Q: How does a nanobody grip a site that mixes acidic loops and a tryptophan with strands rich in hydrophobic side chains? The target is a DUF306 domain-containing protein from Alphaproteobacteria.

Target: MRAALLLLALGTAAQAGPYPYDGLYRPDADWAEGWDCQSVGIDGGALAVRGGQFFGVENTCTLSNPTQIRDMDATLYDATCTGEGMTSTERLMLMRLPDGLAVIRDGSVAQLRRCD

Starting nanobody: EVQLVESGGGVVQPGGSLRLSCAASGFTISNYIMYWYRQAAGIERELIASIFSDGRPRYVDSVKGRFTISRDNSENTMYLQMNSLRAEDTGLYYCAKIRSSFTSLASSPDDRFYWGQGTLVTVSS

Here is the predicted structure of the unmutated complex.
Amino acid sequence: MRAALLLLALGTAAQAGPYPYDGLYRPDADWAEGWDCQSVGIDGGALAVRGGQFFGVENTCTLSNPTQIRDMDATLYDATCTGEGMTSTERLMLMRLPDGLAVIRDGSVAQLRRCD
Amino acid sequence: EVQLVESGGGVVQPGGSLRLSCAASGFTISNYIMYWYRQAAGIERELIASIFSDGRPRYVDSVKGRFTISRDNSENTMYLQMNSLRAEDTGLYYCAKIRSSFTSLASSPDDRFYWGQGTLVTVSS
Repeated sequence: MRAALLLLALGTAAQAGPYPYDGLYRPDADWAEGWDCQSVGIDGGALAVRGGQFFGVENTCTLSNPTQIRDMDATLYDATCTGEGMTSTERLMLMRLPDGLAVIRDGSVAQLRRCD
Repeated sequence: EVQLVESGGGVVQPGGSLRLSCAASGFTISNYIMYWYRQAAGIERELIASIFSDGRPRYVDSVKGRFTISRDNSENTMYLQMNSLRAEDTGLYYCAKIRSSFTSLASSPDDRFYWGQGTLVTVSS
């Protein structure tokens, strides 16, 4: 019996390609202290980026048509969002931060912290 | 639709007490974090307390030990018991609930939450 167990305890590797922001997040602000960082899409739970989607509080956006911002760790997307019985489209930029993610829209910036 | 109606504000002397109410309709308060904010004249609203869906309270340091947040799920109403009131507690008191639209990630509290109209608390000697 030959079993080669290769455990590489490498930290987070940068995700390549047009959707490199996968992870669990929470708002990086005092009003969001105490979130569980587990319950995706629920108030007081977690926000998520995965599979080309952004999961907010009772709101989901599909991210498409990526435009990588030259010389920045940021990508601009088309976002088709559903929530509160409505579907809408807008432009949304995700920018990596040292401990999280900035979510940038026309006229608005939200800072998120990684849950890990 | 989501509506929040604050009541119970008034004029009180330093050291006094008030009990504020936030009557909610259009949603079940026990499914969300509910917040109390206050706003003194000329400054931004400030968070003072919150209560989680499981009933855990959180307070900012300036009110800890003096204010108690609670709720009555059968009445769909949140409360703020304010004791040992000080002049610096004067302001408009608002309850708030996160919006479930994409704007809930906005950096401004005004865009992030549904708000009530506010109830005025005046602490004066």

A: It has to cover nonpolar surface while leaving charged groups with water or polar partners. Every structure and outcome here is computed, and none is measured. Numbering runs sequentially along each chain, without an antibody scheme.

Q: What does p.Tyr114Phe do in the binder's CDR3, where the tyrosine hydrogen-bonds to target Glu84?

A: Computed binding goes down. Phe114 keeps no steady contact, probably because it lacks the hydroxyl.

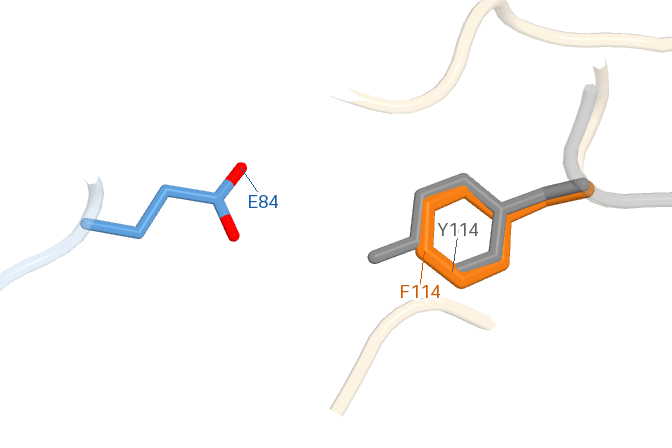
Binder p.Tyr114Phe beside target Glu84, with the old side chain gray, the new one orange and the target blue. Here and below, any dashes link polar atoms that lie close in one sampled model; the description keeps to bonds found in a majority of the models.

Q: Tyr32 in CDR1 rests against target Asp43 and Glu58, hydrogen-bonding to the latter. What about p.Tyr32Val?

A: It is predicted to be strongly deleterious. No reliable pose emerges, so I can only infer that valine is too small to replace the ring.

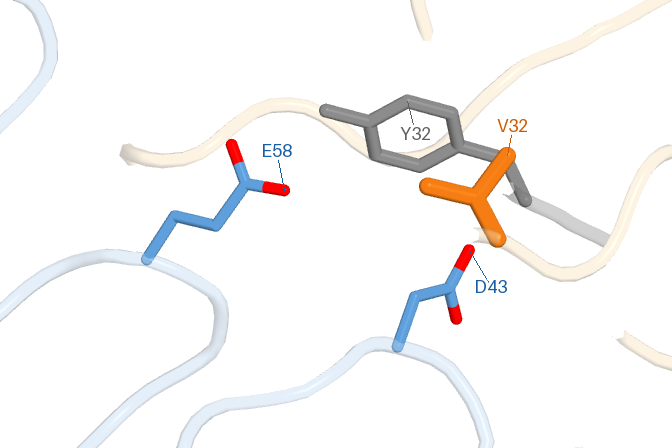
Binder p.Tyr32Val with target Asp43 and Glu58.

Q: And p.Leu105Glu, at a CDR3 residue touching target Leu47 and Phe54?

A: Computed binding falls sharply. The pose shifts, and Glu105 meets target Ala29 and Trp31, hydrogen-bonding to the tryptophan. A carboxylate likely suits the original hydrophobic patch poorly.

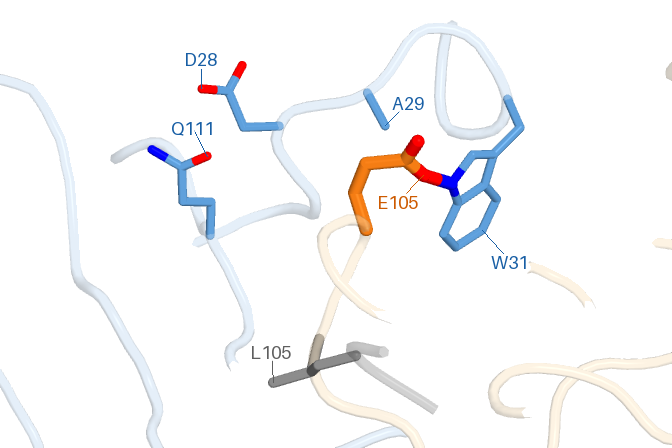
Binder p.Leu105Glu near target Ala29 and Trp31, with the old binder overlaid on the new pose.

Q: Arg56 in CDR2 only grazes target Gly34. Does p.Arg56Leu matter?

A: It is computed to be unfavorable. Leu56 has no lasting contact, and the contacts do not explain the loss.

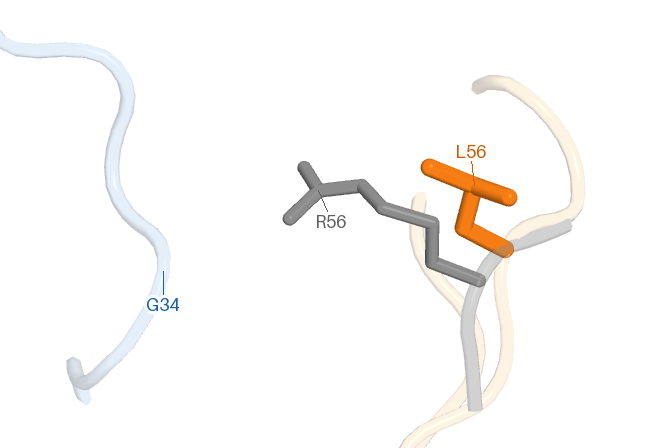
Binder p.Arg56Leu with target Gly34.

Q: Phe52, also in CDR2, lies against target Gly34. How does p.Phe52Tyr fare?

A: Computed binding goes down steeply. Tyr52 touches target Ile42 in a shifted pose, and binder Phe113 loses target Trp31. The added hydroxyl may not fit the original arrangement.

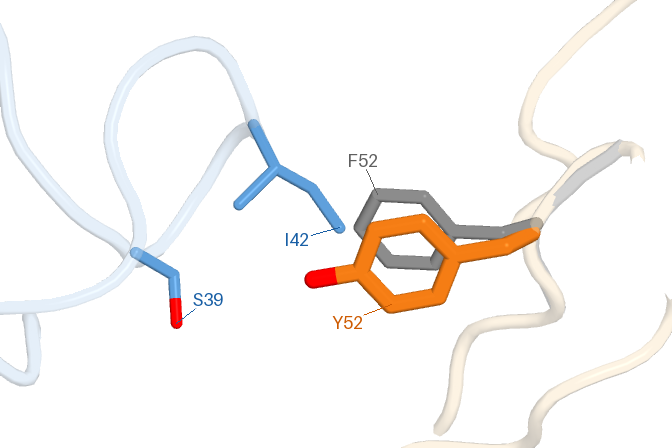
Binder p.Phe52Tyr near target Ser39 and Ile42, with the old binder overlaid on the new pose.

Q: Suppose p.Phe52Arg comes with p.Phe113Trp in CDR3, replacing the rings on target Gly34 and Trp31, respectively?

A: The pair is computed to be very unfavorable. The binder moves, Arg52 hydrogen-bonds to the backbone of target Gly34 and Gly44, and Trp113 has no stable partner. Binder Tyr35 and Leu47 also leave target Trp31, a plausible cost, though neither substitution can be blamed alone.

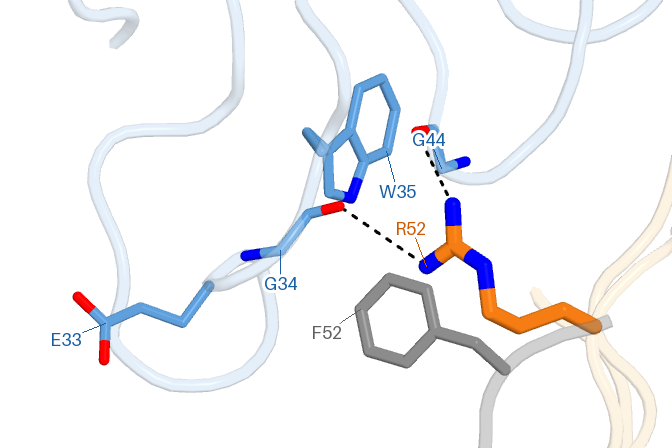
Binder p.Phe52Arg with target Glu33, Gly34, Trp35 and Gly44.

Q: In CDR3, Ile98 contacts target Trp31, Asp43 and Val57, while Thr103 brushes target Arg105. What of p.Ile98Leu with p.Thr103Arg?

A: Computed binding goes up, and this variant replaces the start as the parent sequence. Leu98 keeps the same partners, and Arg103 has no steady one. Binder Ser101 gains hydrogen bonds to target Val57 and Asn59, while some CDR1 contacts lapse. The loop may settle better, but the two contributions cannot be separated.

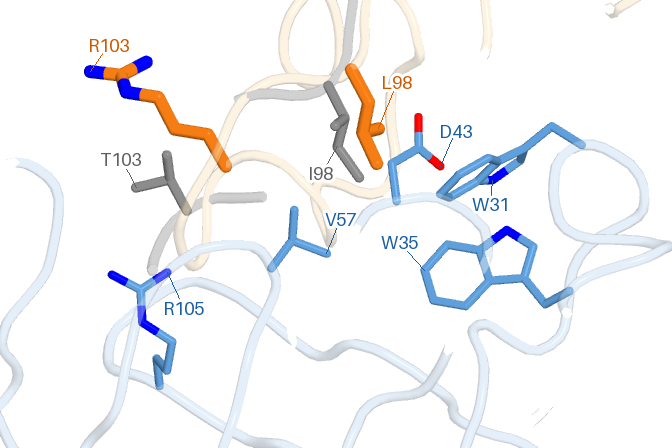
Binder p.Ile98Leu and p.Thr103Arg with target Trp31, Asp43, Val57 and Arg105.

Q: What about p.Leu98Lys with p.Arg99Leu? Binder Leu98 has those three partners, and Arg99 hardly reaches target Val57.

A: Together they are predicted to be severely deleterious. There is no trustworthy pose to inspect. Burying lysine's charge could be costly, but either substitution might be responsible.

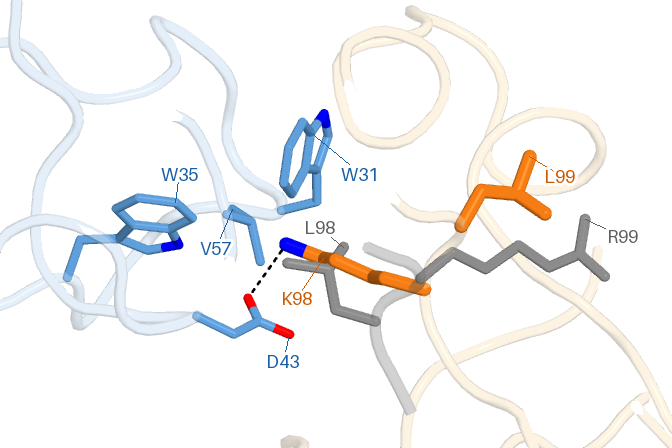
Binder p.Leu98Lys and p.Arg99Leu with target Trp31, Asp43 and Val57.

Q: Binder Ser101 hydrogen-bonds to target Asn59 and pairs backbone to backbone with target Val57. What happens with p.Ser101Gly?

A: It is predicted to be beneficial and joins the parent sequence. Gly101 keeps only the backbone bond, and binder Leu105 gains target Leu112. Glycine's conformational freedom may help CDR3 fit.

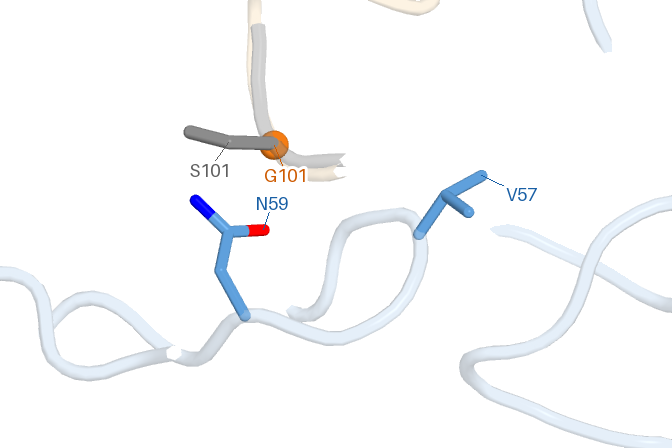
Binder p.Ser101Gly with target Val57 and Asn59.

Q: And p.Ile33Asp in CDR1, where isoleucine leans on target Asp43?

A: Computed binding goes down. Asp33 still touches that aspartate, so repulsion between negative charges is the likely cause.

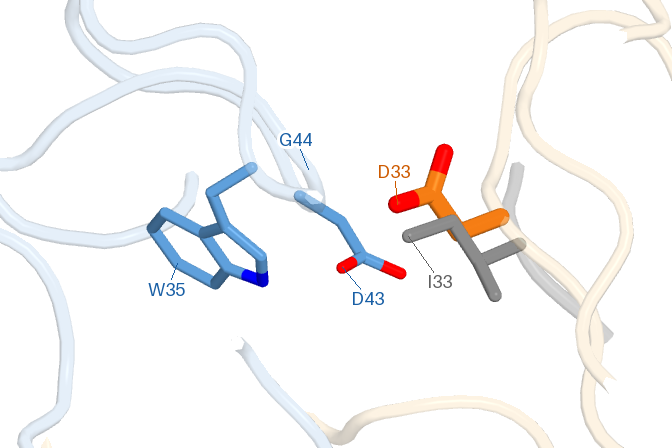
Binder p.Ile33Asp with target Trp35, Asp43 and Gly44.

Q: How about p.Leu98Met, at the leucine touching target Trp31, Asp43 and Val57?

A: This variant is computed to be highly unfavorable. Met98 keeps the first two partners, but binder Leu47 and Phe113 both lose target Trp31. A branched side chain may support the surrounding packing better.

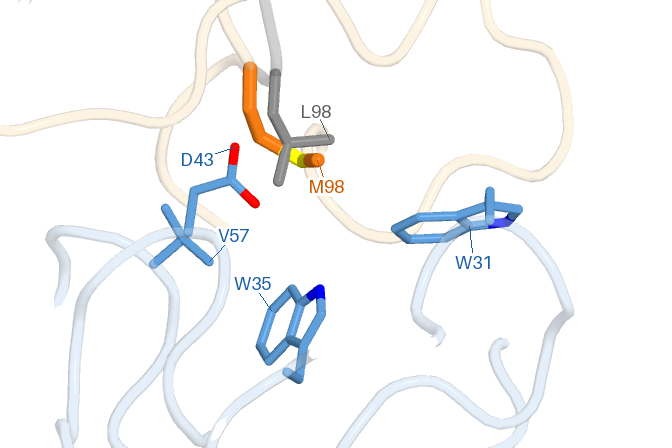
Binder p.Leu98Met with target Trp31, Asp43 and Val57.

Q: Phe102 in CDR3 sits among target Phe54, Cys61, Cys81, Glu90, Leu92 and Arg105. What does p.Phe102Leu do?

A: Computed binding rises, so the parent sequence takes it on. Leu102 retains those neighbors and adds a hydrogen bond from its backbone to target Arg105. The smaller side chain perhaps seats the loop more comfortably against the strands.

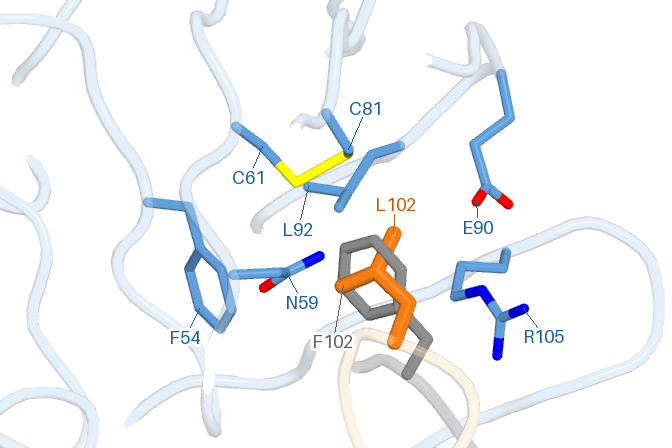
Binder p.Phe102Leu with target Phe54, Cys61, Cys81, Glu90, Leu92 and Arg105.

Q: Back at the binder ring on target Gly34, what about p.Phe52His?

A: It is predicted to be neutral and is not kept. His52 touches target Gly34 and Gly44 and hydrogen-bonds to their backbones. A compact ring may matter more here than extra bonds.

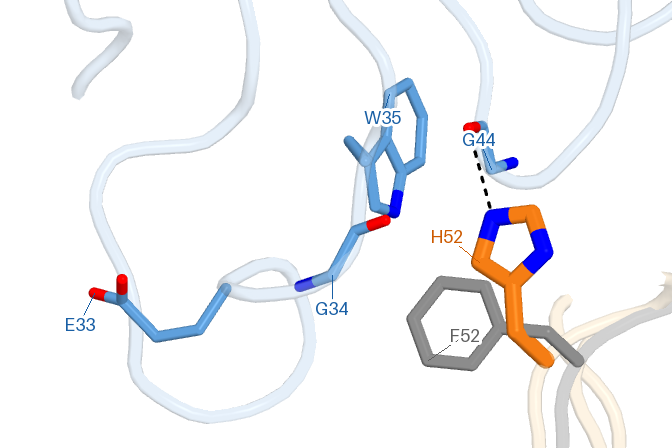
Binder p.Phe52His with target Gly34 and Gly44.

Q: Binder Gly101 has its backbone bond to target Val57. What if p.Gly101Ser restores serine?

A: The reversal is computed to be unfavorable. Ser101 loses that bond and touches target Glu84 instead. Although binder Tyr114 regains its bond to that glutamate, the loop's shape seems to suit glycine better.

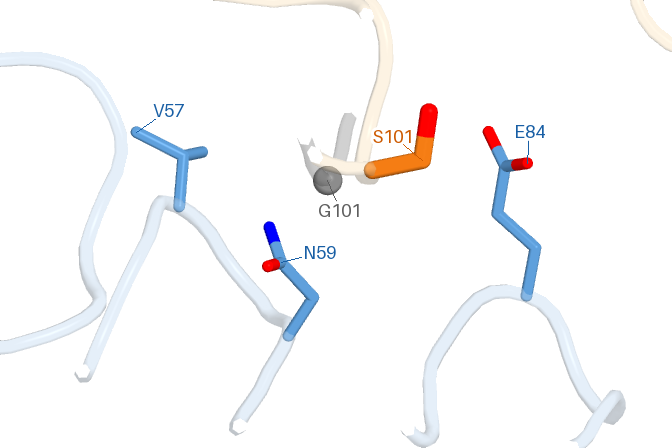
Binder p.Gly101Ser with target Val57, Asn59 and Glu84.

Q: Tyr35 in CDR1 contacts target Trp31 and hydrogen-bonds to its backbone, and Arg58 in CDR2 touches target Glu33. What of p.Tyr35Phe with p.Arg58Lys?

A: Computed binding holds about level, and the parent sequence stays. Both new residues keep the packing. The hydroxyl's bond disappears, possibly offset by one from binder Arg56 to the backbone of target Gly34.

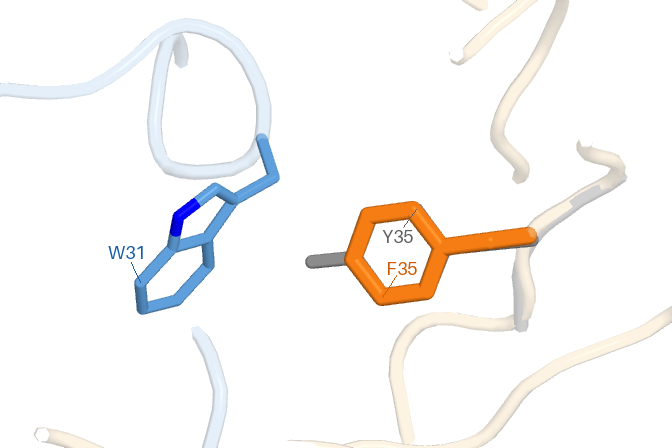
Binder p.Tyr35Phe with target Trp31.

Q: And p.Tyr32Trp, at the ring against target Asp43 and Glu58?

A: The prediction is neutral, so tyrosine remains. Trp32 keeps both neighbors and adds target Val57, without the hydrogen bond. Taken with the valine variant, this suggests that aromatic bulk is what counts.

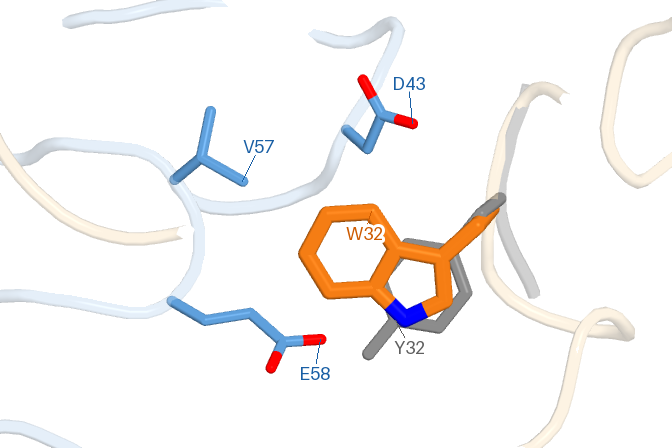
Binder p.Tyr32Trp with target Asp43, Val57 and Glu58.

Q: Binder Ile33 touches target Asp43 and Gly44, its backbone bonding to the aspartate. Does p.Ile33Val change anything?

A: Computed binding is essentially unchanged, and isoleucine stays. Val33 loses the glycine but preserves both interactions with the aspartate, which may be enough.

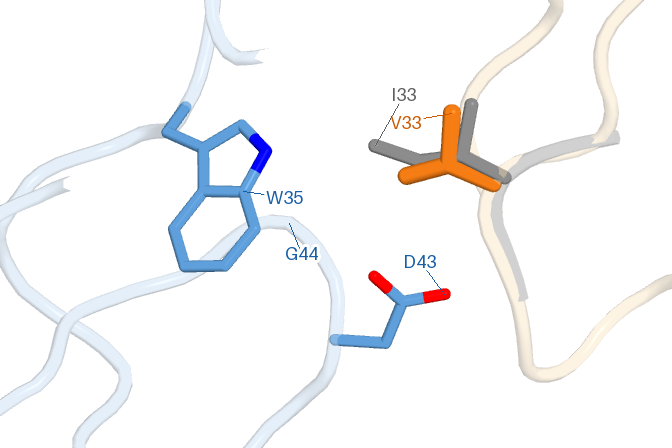
Binder p.Ile33Val with target Trp35, Asp43 and Gly44.

Q: What about p.Arg56Glu with p.Leu105Trp? Binder Arg56 skims target Gly34, while Leu105 contacts target Phe54, Val103 and Ala110 and bonds through its backbone to target Ser108.

A: The combination is predicted to be deleterious. Glu56 has no persistent contact, Trp105 lies against target Phe54, Gly56 and Ala110, and binder Leu102 loses its bond to target Arg105. Either the added bulk or the negative charge near an acidic loop could be responsible.

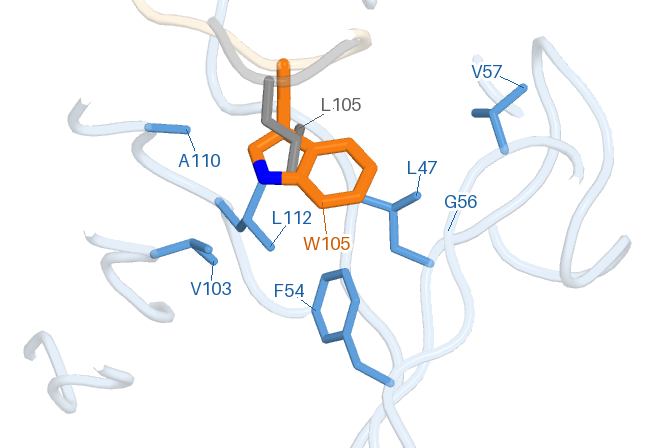
Binder p.Leu105Trp with target Phe54, Gly56, Val103 and Ala110.

Q: Which variant ranks best overall?

A: The one carrying p.Ile98Leu, p.Ser101Gly, p.Phe102Leu and p.Thr103Arg. Its computed binding is far better than the start's, and its interface is confidently predicted.

Its sequence: EVQLVESGGGVVQPGGSLRLSCAASGFTISNYIMYWYRQAAGIERELIASIFSDGRPRYVDSVKGRFTISRDNSENTMYLQMNSLRAEDTGLYYCAKLRSGLRSLASSPDDRFYWGQGTLVTVSS

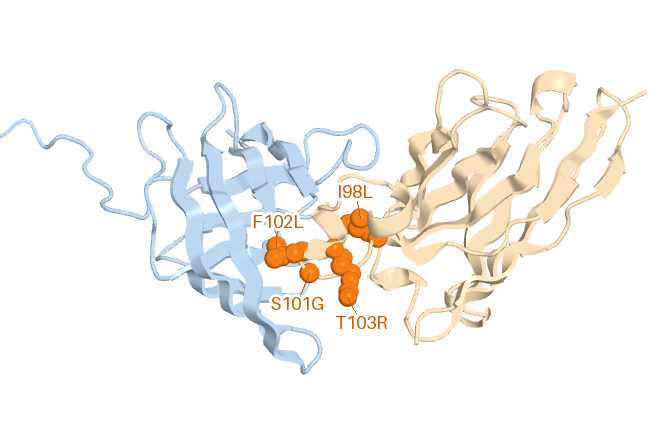
The final complex, with the target pale blue, the binder pale orange and side chains that differ from the start as orange spheres.

Q: So what does this target want from a binder?

A: Along the target's strands, the predictions favor a CDR3 with Gly101, whose backbone pairs with nearby target Val57, and moderately sized hydrophobic residues, Leu102 and Leu105, against target Phe54. Around target Trp31 they favor a nonpolar cluster of binder Tyr35, Phe113, framework Leu47 and a branched residue at 98. Facing the acidic loops, they prefer an aromatic at binder position 32, isoleucine or valine at 33, and phenylalanine or histidine at 52.

They disfavor acids at binder positions 33 and 105, valine at 32, tyrosine at 52, leucine at 56 and methionine at 98. Removing the Tyr114 hydroxyl is also predicted to cost binding, at least in the starting design. New hydrogen bonds are no assurance of a predicted gain, especially when packing around target Trp31 is lost.